Researcher: The target is the calponin-homology (CH) domain of human dystonin: KVQKKTFTKWINQHLMKVRKHVNDLYEDLRDGHNLISLLEVLSGDTLPREKGRMRFHRLQNVQIALDYLKRRQVKLVNIRNDDITDGNPKLTLGLIWTIILHFQ

The starting minibinder is: SAAEALIQFVIKLIAETDKLTAGISPDMSKGEMEAIKAALMAVHEGSGRVDKILEEDETLRNHPRIQELVAELEDKLEASQVKFLAAVN

Predicted structure:
């Protein structure tokens, strides 16, 4: 869809600042690392992250990003960490759009 | 009825999407941009509530008129999102 391409381009414009790149939007956000990096670039803040590669660690990293957004008063409609870690296209797009609207 | 109420709500979201989209321009003022962001946020939240209702109610999810209207809303909202990003970049 056009939306996937547009959102991927927007994310990469920011991630290039920290030498990161998303090739597949729905796959490359699943471990939470690119989400955390995106939020760090957009906010100027530093966020913690788990270095492990197990599902528990990936869920935790996504949750760190979601919790950060909640602390910034961003309303997350029906989006859970497992939705992102599982690569749900609709909910991943919804999360990115919510981030775009908040930081744009 | 529940179906009629949801139909009218989705029609309202479509109308709100059409209205906000007409205001999207590379020349929009900061005030106009903030109003459009608020409207996009409101429609996005409304769309999420429709999705939640359909997730929980098989009859409404399978209703042909609701399916048609939700598809129209999703297409228009996607187009508005693309237009907005093009205008602010």
């Amino acid at each position: 869809k056009v939306q996937k391409k547009t959102f991927t381009k927007w994310i990469n414009q920011h991630l290039m600042k920290v030498r990161k790149h998303v090739n597949d939007l729905y796959e490359d956000l699943r471990d939470g690392h690119n989400l955390i990096s995106l939020l760090e670039v957009l906010s100027g803040d530093t966020l913690p992250r788990e270095k492990g590669r197990m599902r528990f660690h990936r869920l935790q990293n996504v949750q760190i990003a979601l919790d950060y957004l909640k602390r910034r008063q961003v309303k997350l409609v029906n989006i859970r960490n497992d939705d992102i870690t599982d690569g749900n296209p609709k909910l991943t797009l919804g999360l990115i759009w919510t981030i775009i609207l908040h930081f744009q | 009825s529940a179906a009629e109420a949801l139909i009218q709500f989705v029609i309202k979201l479509i109308a709100e999407t059409d209205k906000l989209t007409a205001g999207i321009s590379p020349d929009m003022s900061k005030g106009e941009m903030e109003a459009i962001k608020a409207a996009l946020m409101a429609v996005h939240e409304g769309s999420g509530r429709v999705d939640k209702i359909l997730e929980e109610d098989e009859t409404l999810r399978n209703h042909p008129r609701i399916q048609e209207l939700v598809a129209e809303l999703e297409d228009k909202l996607e187009a508005s999102q693309v237009k907005f990003l093009a205008a602010v970049n």

Modeller: All structures and binding effects here are computed, not measured.

Researcher: What happens on changing the binder's histidine 63 to asparagine?

Modeller: Predicted binding is much weaker. His63 sits in a loop with no steady target contact, yet the variant has no reliable bound position. The contacts don't explain this.

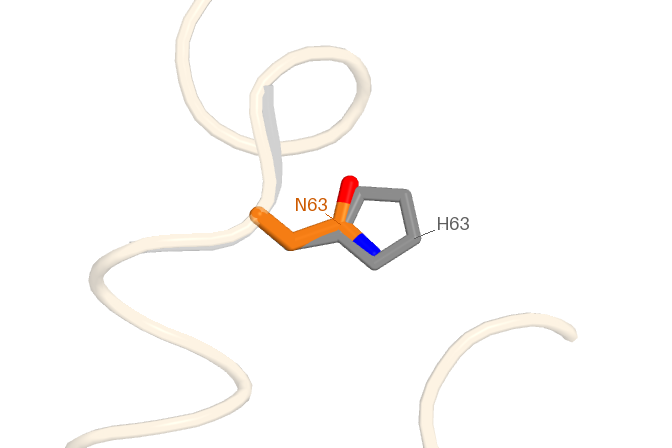
Histidine 63 to asparagine on the earlier pose, old side chain gray and new orange, with no target residue (blue in other close-ups) near enough to draw. In every panel, a dashed line is a polar contact in that particular model; only those that persist from model to model count as bonds in the text.

Researcher: And asparagine 89 to glycine?

Modeller: That is predicted to be very damaging. Asn89, the binder's last residue, only grazes target Gln13 and Gln104. The variant cannot be placed confidently, perhaps because flexible glycine frays the adjoining helix.

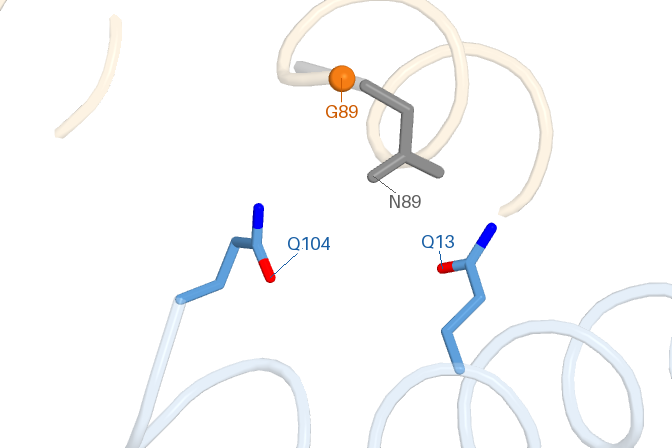
Asparagine 89 to glycine on the earlier pose, with target Gln13 and Gln104.

Researcher: What about lysine 37 to glycine, leucine 40 to phenylalanine and valine 88 to isoleucine?

Modeller: Predicted affinity decreases sharply. Originally, binder Lys37 hydrogen-bonds to the backbone of target Gln104, binder Val88 rests against that glutamine, and binder Leu40 lies against target Trp97 and Leu101. Glycine cannot make that side-chain bond, but no dependable complex emerges and no single replacement can be blamed.

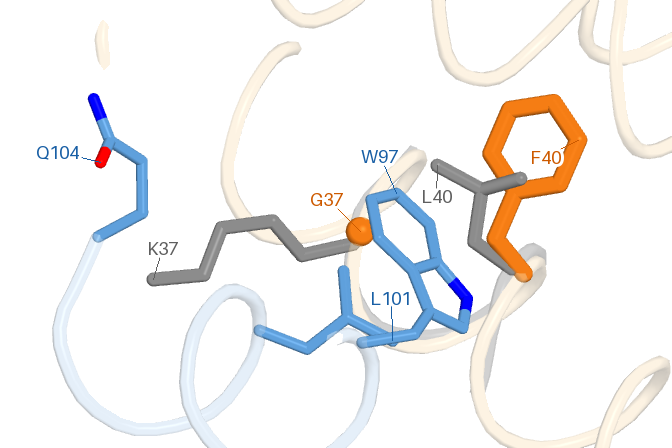
Lysine 37 to glycine and leucine 40 to phenylalanine on the earlier pose, with target Trp97, Leu101 and Gln104.

Researcher: How does leucine 54 to valine fare?

Modeller: Predicted binding is much stronger, and this becomes the current lead. Neither side chain steadily touches the target, but along the same binder helix, helix 2, Lys37, Met41 and His44 gain packing against target Leu101, Thr98 and Gly94, respectively. The smaller valine may let the helix settle differently.

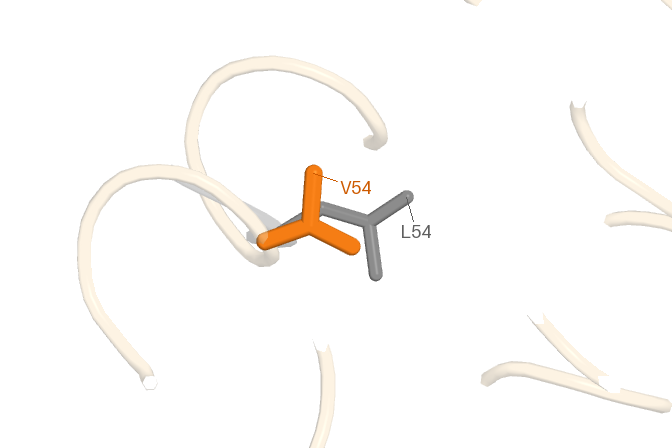
Leucine 54 to valine, with no target residue close enough to draw.

Researcher: Glycine 23 to serine, leucine 40 to phenylalanine and glycine 46 to glutamate?

Modeller: The set is computed to be highly unfavorable, with no trustworthy placement. Neither glycine has a steady target contact. Phenylalanine may fit poorly against target Trp97 and Leu101, though both variants carrying it include other replacements.

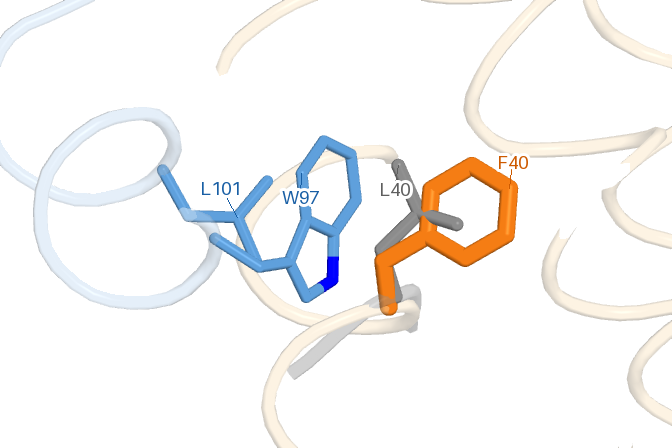
Leucine 40 to phenylalanine on the earlier pose, with target Trp97 and Leu101.

Researcher: What of methionine 33 to glutamate, leucine 40 to glutamine and leucine 73 to tyrosine?

Modeller: They are predicted to be tolerated, with little change, so the current lead stays. Binder Gln40 covers target Trp97 and Leu101 as leucine does, suggesting that a polar side chain of similar size can serve. Binder Glu33 only brushes target Gln104, and binder Tyr73 makes no steady contact.

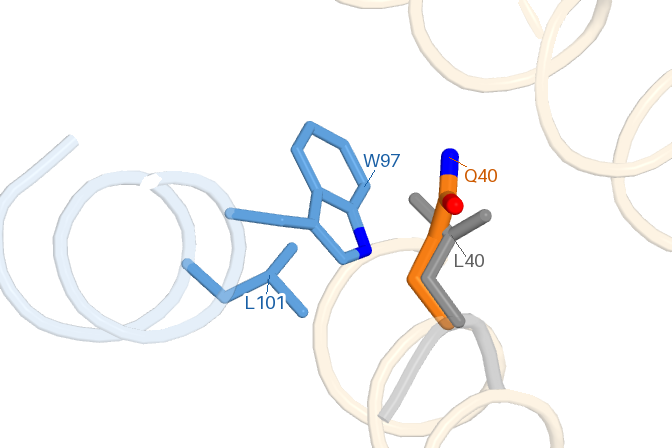
Leucine 40 to glutamine, with target Trp97 and Leu101.

Researcher: And leucine 40 to glutamine with glutamate 45 to isoleucine and glutamate 74 to aspartate?

Modeller: Predicted binding is far weaker, and the bound arrangement is uncertain. In the current lead, binder Glu45 and Glu74 form salt bridges with target Lys75 and Lys90, respectively. Isoleucine removes one charge and aspartate shortens the other's reach, so either could contribute.

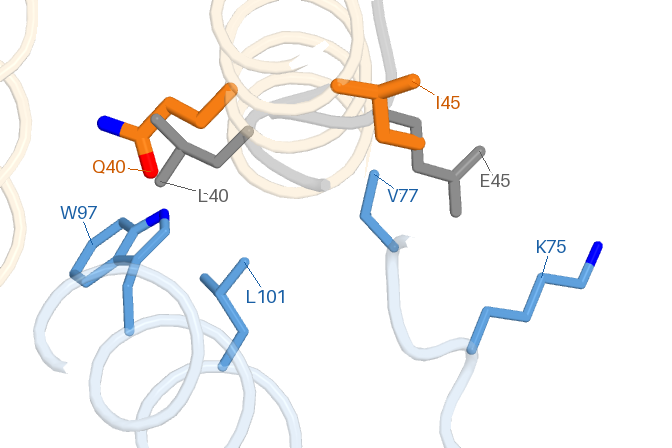
Glutamate 45 to isoleucine and leucine 40 to glutamine, with target Lys75, Val77, Trp97 and Leu101.

Researcher: What about glutamate 45 to isoleucine, valine 54 to leucine and aspartate 75 to glutamate?

Modeller: Predicted affinity decreases greatly, leaving no convincing complex. The variant gives up the charge that pairs with target Lys75 and undoes the helpful replacement at binder position 54, both plausible costs. Binder Asp75 has no steady target contact to lose.

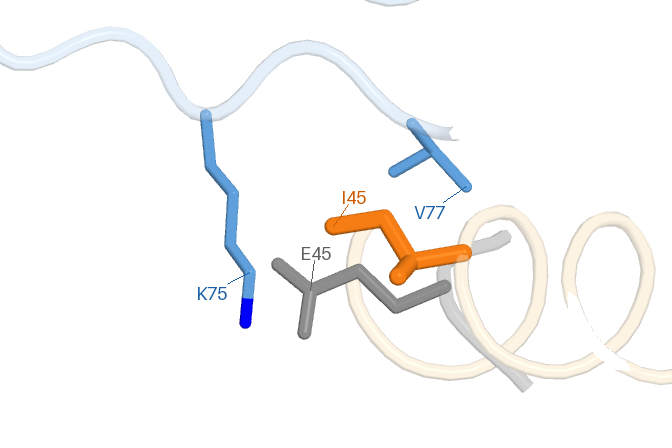
Glutamate 45 to isoleucine on the earlier pose, with target Lys75 and Val77.

Researcher: Lysine 37 to histidine, glutamate 55 to histidine and leucine 85 to lysine?

Modeller: Together they are predicted to be severely damaging, and the binder's placement is unresolved. Binder Leu85, on helix 4, normally nestles against target Thr6, Phe7 and Ile100, a largely nonpolar patch that probably disfavors a charge. Histidine may also be too short for binder Lys37's bonds to the backbone of target Leu101 and Gln104.

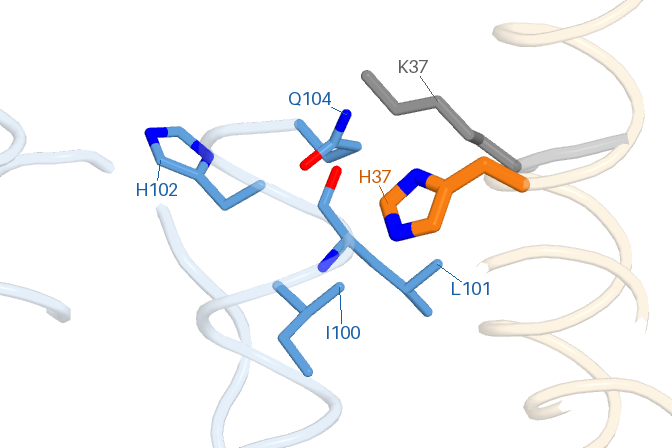
Lysine 37 to histidine on the earlier pose, with target Ile100, Leu101, His102 and Gln104.

Researcher: What does glutamate 78 to leucine do?

Modeller: It is computed to be strongly unfavorable. Both side chains lean on target Gln3, but contacts shift elsewhere. Binder helix 4 gains some packing, while helix 2 loses packing against target Leu101 and Thr98 and a hydrogen bond to that threonine. The binder may sit less evenly.

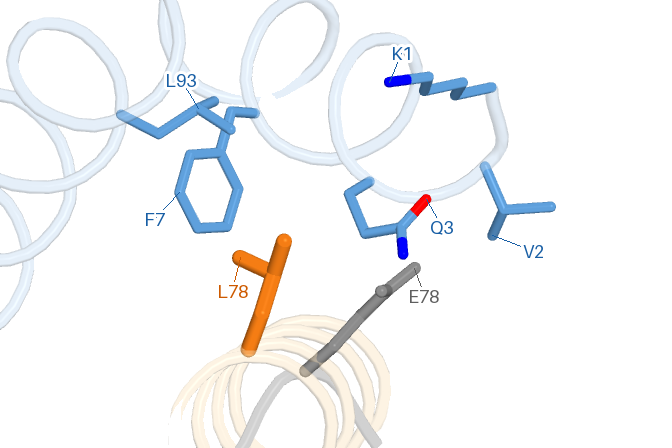
Glutamate 78 to leucine, with target Lys1, Val2, Gln3, Phe7 and Leu93.

Researcher: And glutamine 67 to arginine?

Modeller: Predicted binding is much weaker, with no reliable docking position. Binder Gln67, on helix 4, has no steady target contact, so the interface offers no explanation.

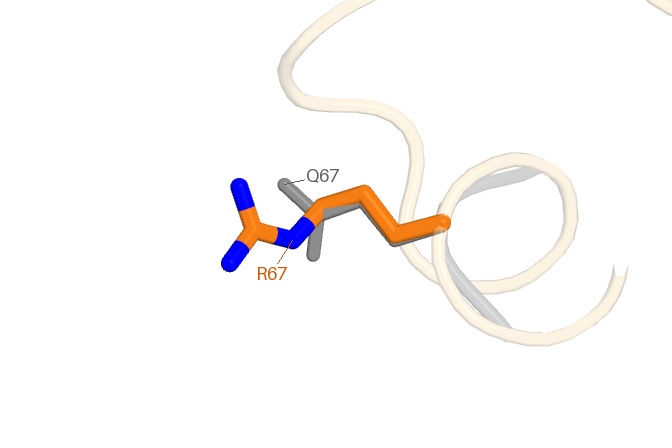
Glutamine 67 to arginine on the earlier pose, with no target residue near enough to show.

Researcher: How about alanine 2 to asparagine, glutamate 55 to lysine and histidine 63 to asparagine?

Modeller: Predicted affinity increases, and all three join Val54 in the current lead. The contacts don't say why. Binder positions 2 and 63 stay off the interface, while position 55 goes from grazing target Asn78 to placing a positive charge near target Arg80, normally a repulsion. Binder Asn63, damaging alone in the starting design, is accommodated here.

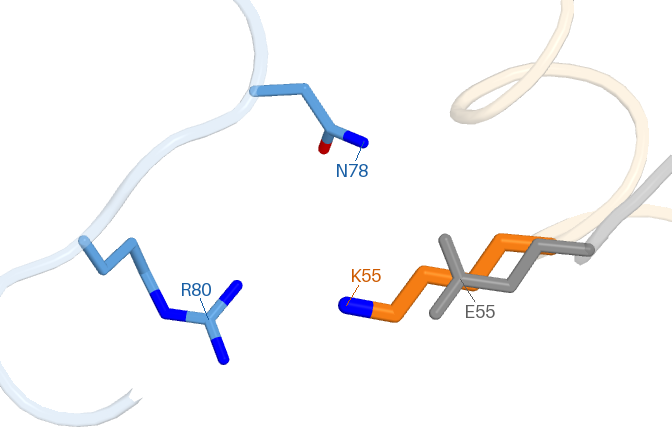
Glutamate 55 to lysine, with target Asn78 and Arg80.

Researcher: Leucine 40 to alanine, phenylalanine 84 to tyrosine and leucine 85 to glutamine?

Modeller: Predicted binding is weaker. Binder Ala40 reaches target Leu101 but no longer Trp97, whereas binder Tyr84 keeps phenylalanine's contact with that tryptophan. Binder Gln85 gains a hydrogen bond to target Gln104 but loses target Phe7 and Trp97. The new bond probably doesn't repay the lost cover of aromatic rings.

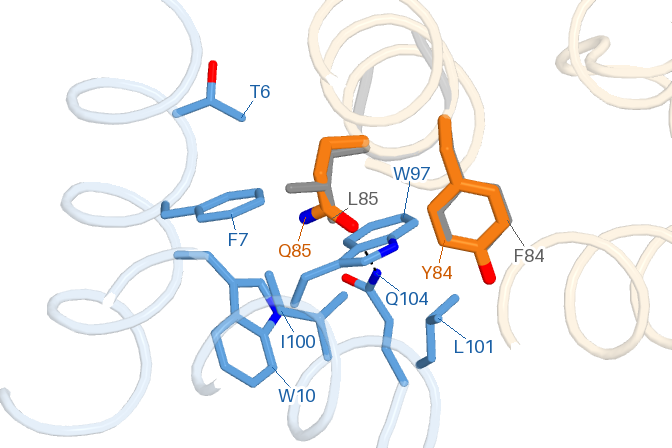
Leucine 85 to glutamine and phenylalanine 84 to tyrosine, with target residues including Phe7, Trp97 and Gln104.

Researcher: What of lysine 55 to histidine, glutamate 78 to leucine and phenylalanine 84 to glycine?

Modeller: This variant is computed to be very unfavorable and has no well-defined binding mode. Binder Leu78 is already costly alone, and glycine removes the ring lying against target Trp97 while possibly loosening helix 4.

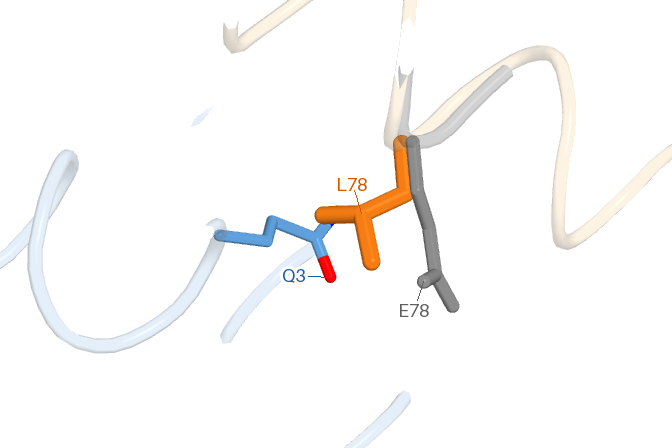
Glutamate 78 to leucine on the earlier pose, with target Gln3.

Researcher: And glutamate 45 to isoleucine, glutamate 74 to phenylalanine and phenylalanine 84 to lysine?

Modeller: Predicted affinity decreases steeply, and the new contacts are uncertain. The binder loses the acids facing target Lys75 and Lys90 and trades an aromatic partner of target Trp97 for a charged one. Any of these could matter.

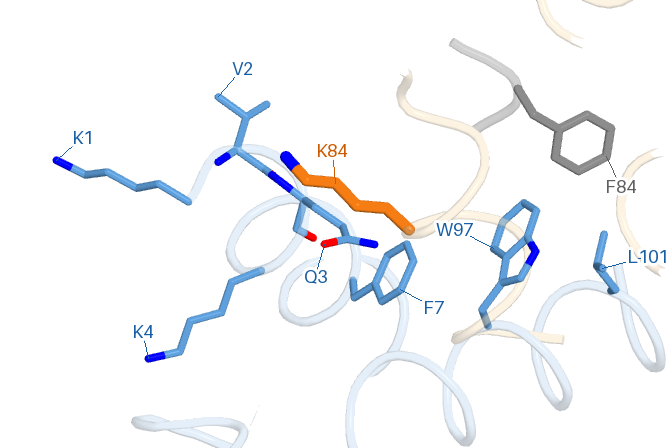
Phenylalanine 84 to lysine on the earlier pose, with target residues including Phe7, Trp97 and Leu101.

Researcher: What happens with arginine 49 to proline?

Modeller: It is predicted to be highly damaging. Binder Arg49 only skims target Val77, and proline makes no steady contact, but binder Met41 also loses its packing against target Thr98. Proline lacks the backbone hydrogen used in helical bonding, so it probably distorts helix 2.

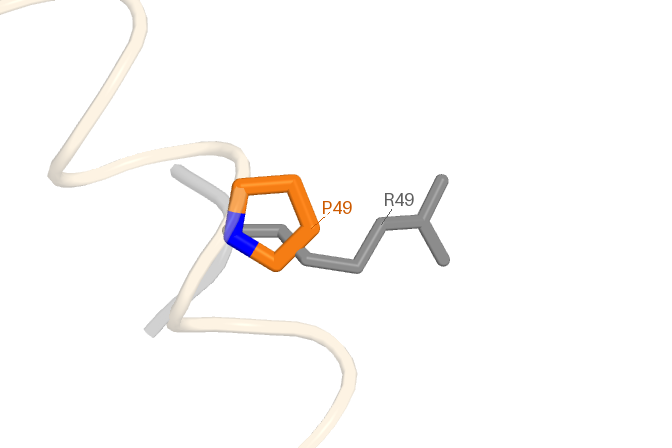
Arginine 49 to proline, the old binder laid onto the new pose, with no target residue close enough to draw.

Researcher: Aspartate 51 to serine, lysine 55 to tryptophan and glutamate 78 to asparagine?

Modeller: Predicted binding is far weaker. At binder position 51, a salt bridge with target Lys90 becomes a hydrogen bond. Binder Trp55 removes the like charge near target Arg80, and binder Asn78 adds a hydrogen bond to target Gln3, but these apparent gains may be outweighed by the lost charge pairing.

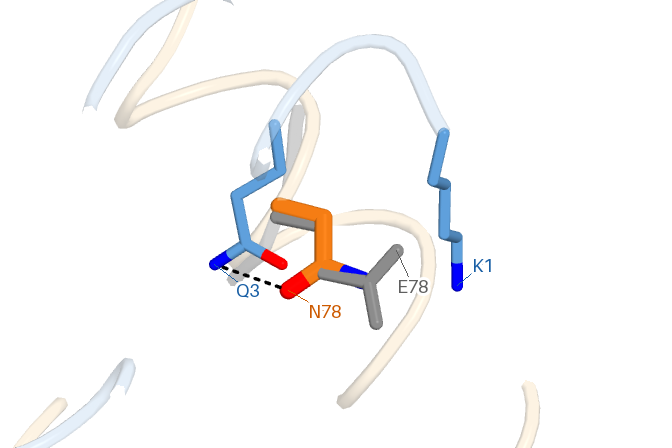
Glutamate 78 to asparagine, with target Lys1 and Gln3.

Researcher: How does leucine 40 to arginine fare?

Modeller: The replacement is computed to be unfavorable. Arginine still lies against target Trp97 and Leu101, but its neighbors shift. Despite some new contacts, binder Lys37, Met41 and Glu45 lose packing against target Leu101, Thr98 and Val77, respectively. A long, charged side chain may suit this nonpolar patch less well.

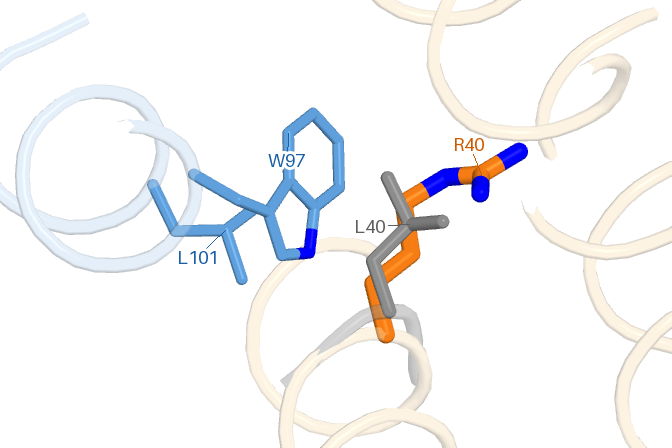
Leucine 40 to arginine, with target Trp97 and Leu101.

Researcher: What about glutamine 8 to leucine, leucine 40 to glutamine and glutamine 67 to arginine?

Modeller: The combination is predicted to be advantageous and becomes the current lead. Binder Gln40 keeps leucine's contacts with target Trp97 and Leu101, while binder positions 8 and 67 remain off the interface. Binder Lys37 gains a hydrogen bond to the backbone of target Leu101, and other helix 2 packing rearranges. No replacement can be credited individually, and the contacts don't explain why binder Arg67 is now accommodated.

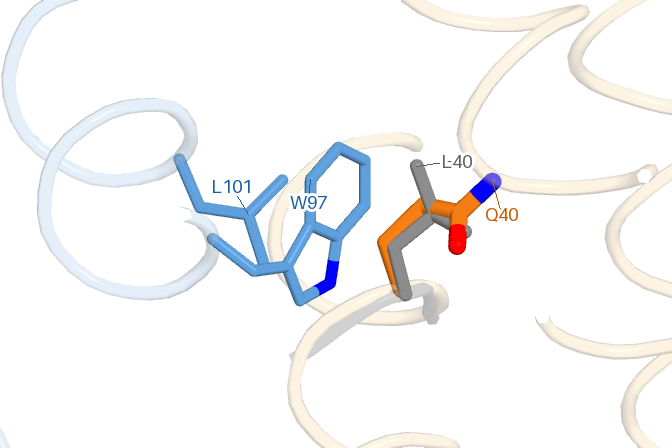
Leucine 40 to glutamine, with target Trp97 and Leu101.

Researcher: Which design is best overall?

Modeller: That last variant, whose predicted binding is much stronger than the starting design's, with a confidently modelled interface. It carries Asn2, Leu8, Gln40, Val54, Lys55, Asn63 and Arg67: SNAEALILFVIKLIAETDKLTAGISPDMSKGEMEAIKAAQMAVHEGSGRVDKIVKEDETLRNNPRIRELVAELEDKLEASQVKFLAAVN

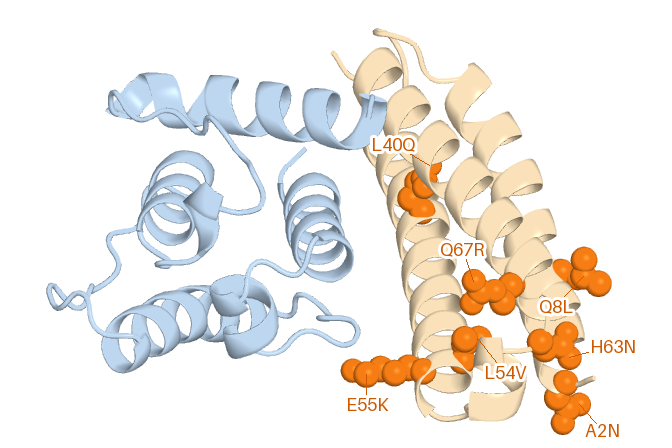
The final complex, target pale blue and binder pale orange, with side chains that differ from the start as orange spheres.

Researcher: What does this target want from a binder?

Modeller: The predictions favor helices 2 and 4 covering the target's nonpolar surface around Phe7, Trp97, Ile100 and Leu101. On the binder, that suggests a hydrophobic Leu85, an aromatic ring at 84 and a medium-sized leucine or glutamine at 40, supported by Met41, His44 and Gln81. Around this patch, they favor binder Lys37 reaching the target backbone, acidic binder Asp51 and Glu74 pairing with target Lys90, and binder glutamates at 45 and 78 beside target Lys75 and Gln3. Away from the interface, valine is preferred to leucine at binder position 54.

They disfavor proline at binder position 49, leucine at 78, arginine at 40 and glycine at 89. Removing the lysine-facing acids or making position 85 polar also looks costly, though that evidence comes from combined replacements. Positions without target contacts need judging in context, since a replacement predicted to be damaging alone can belong to a favorable combination.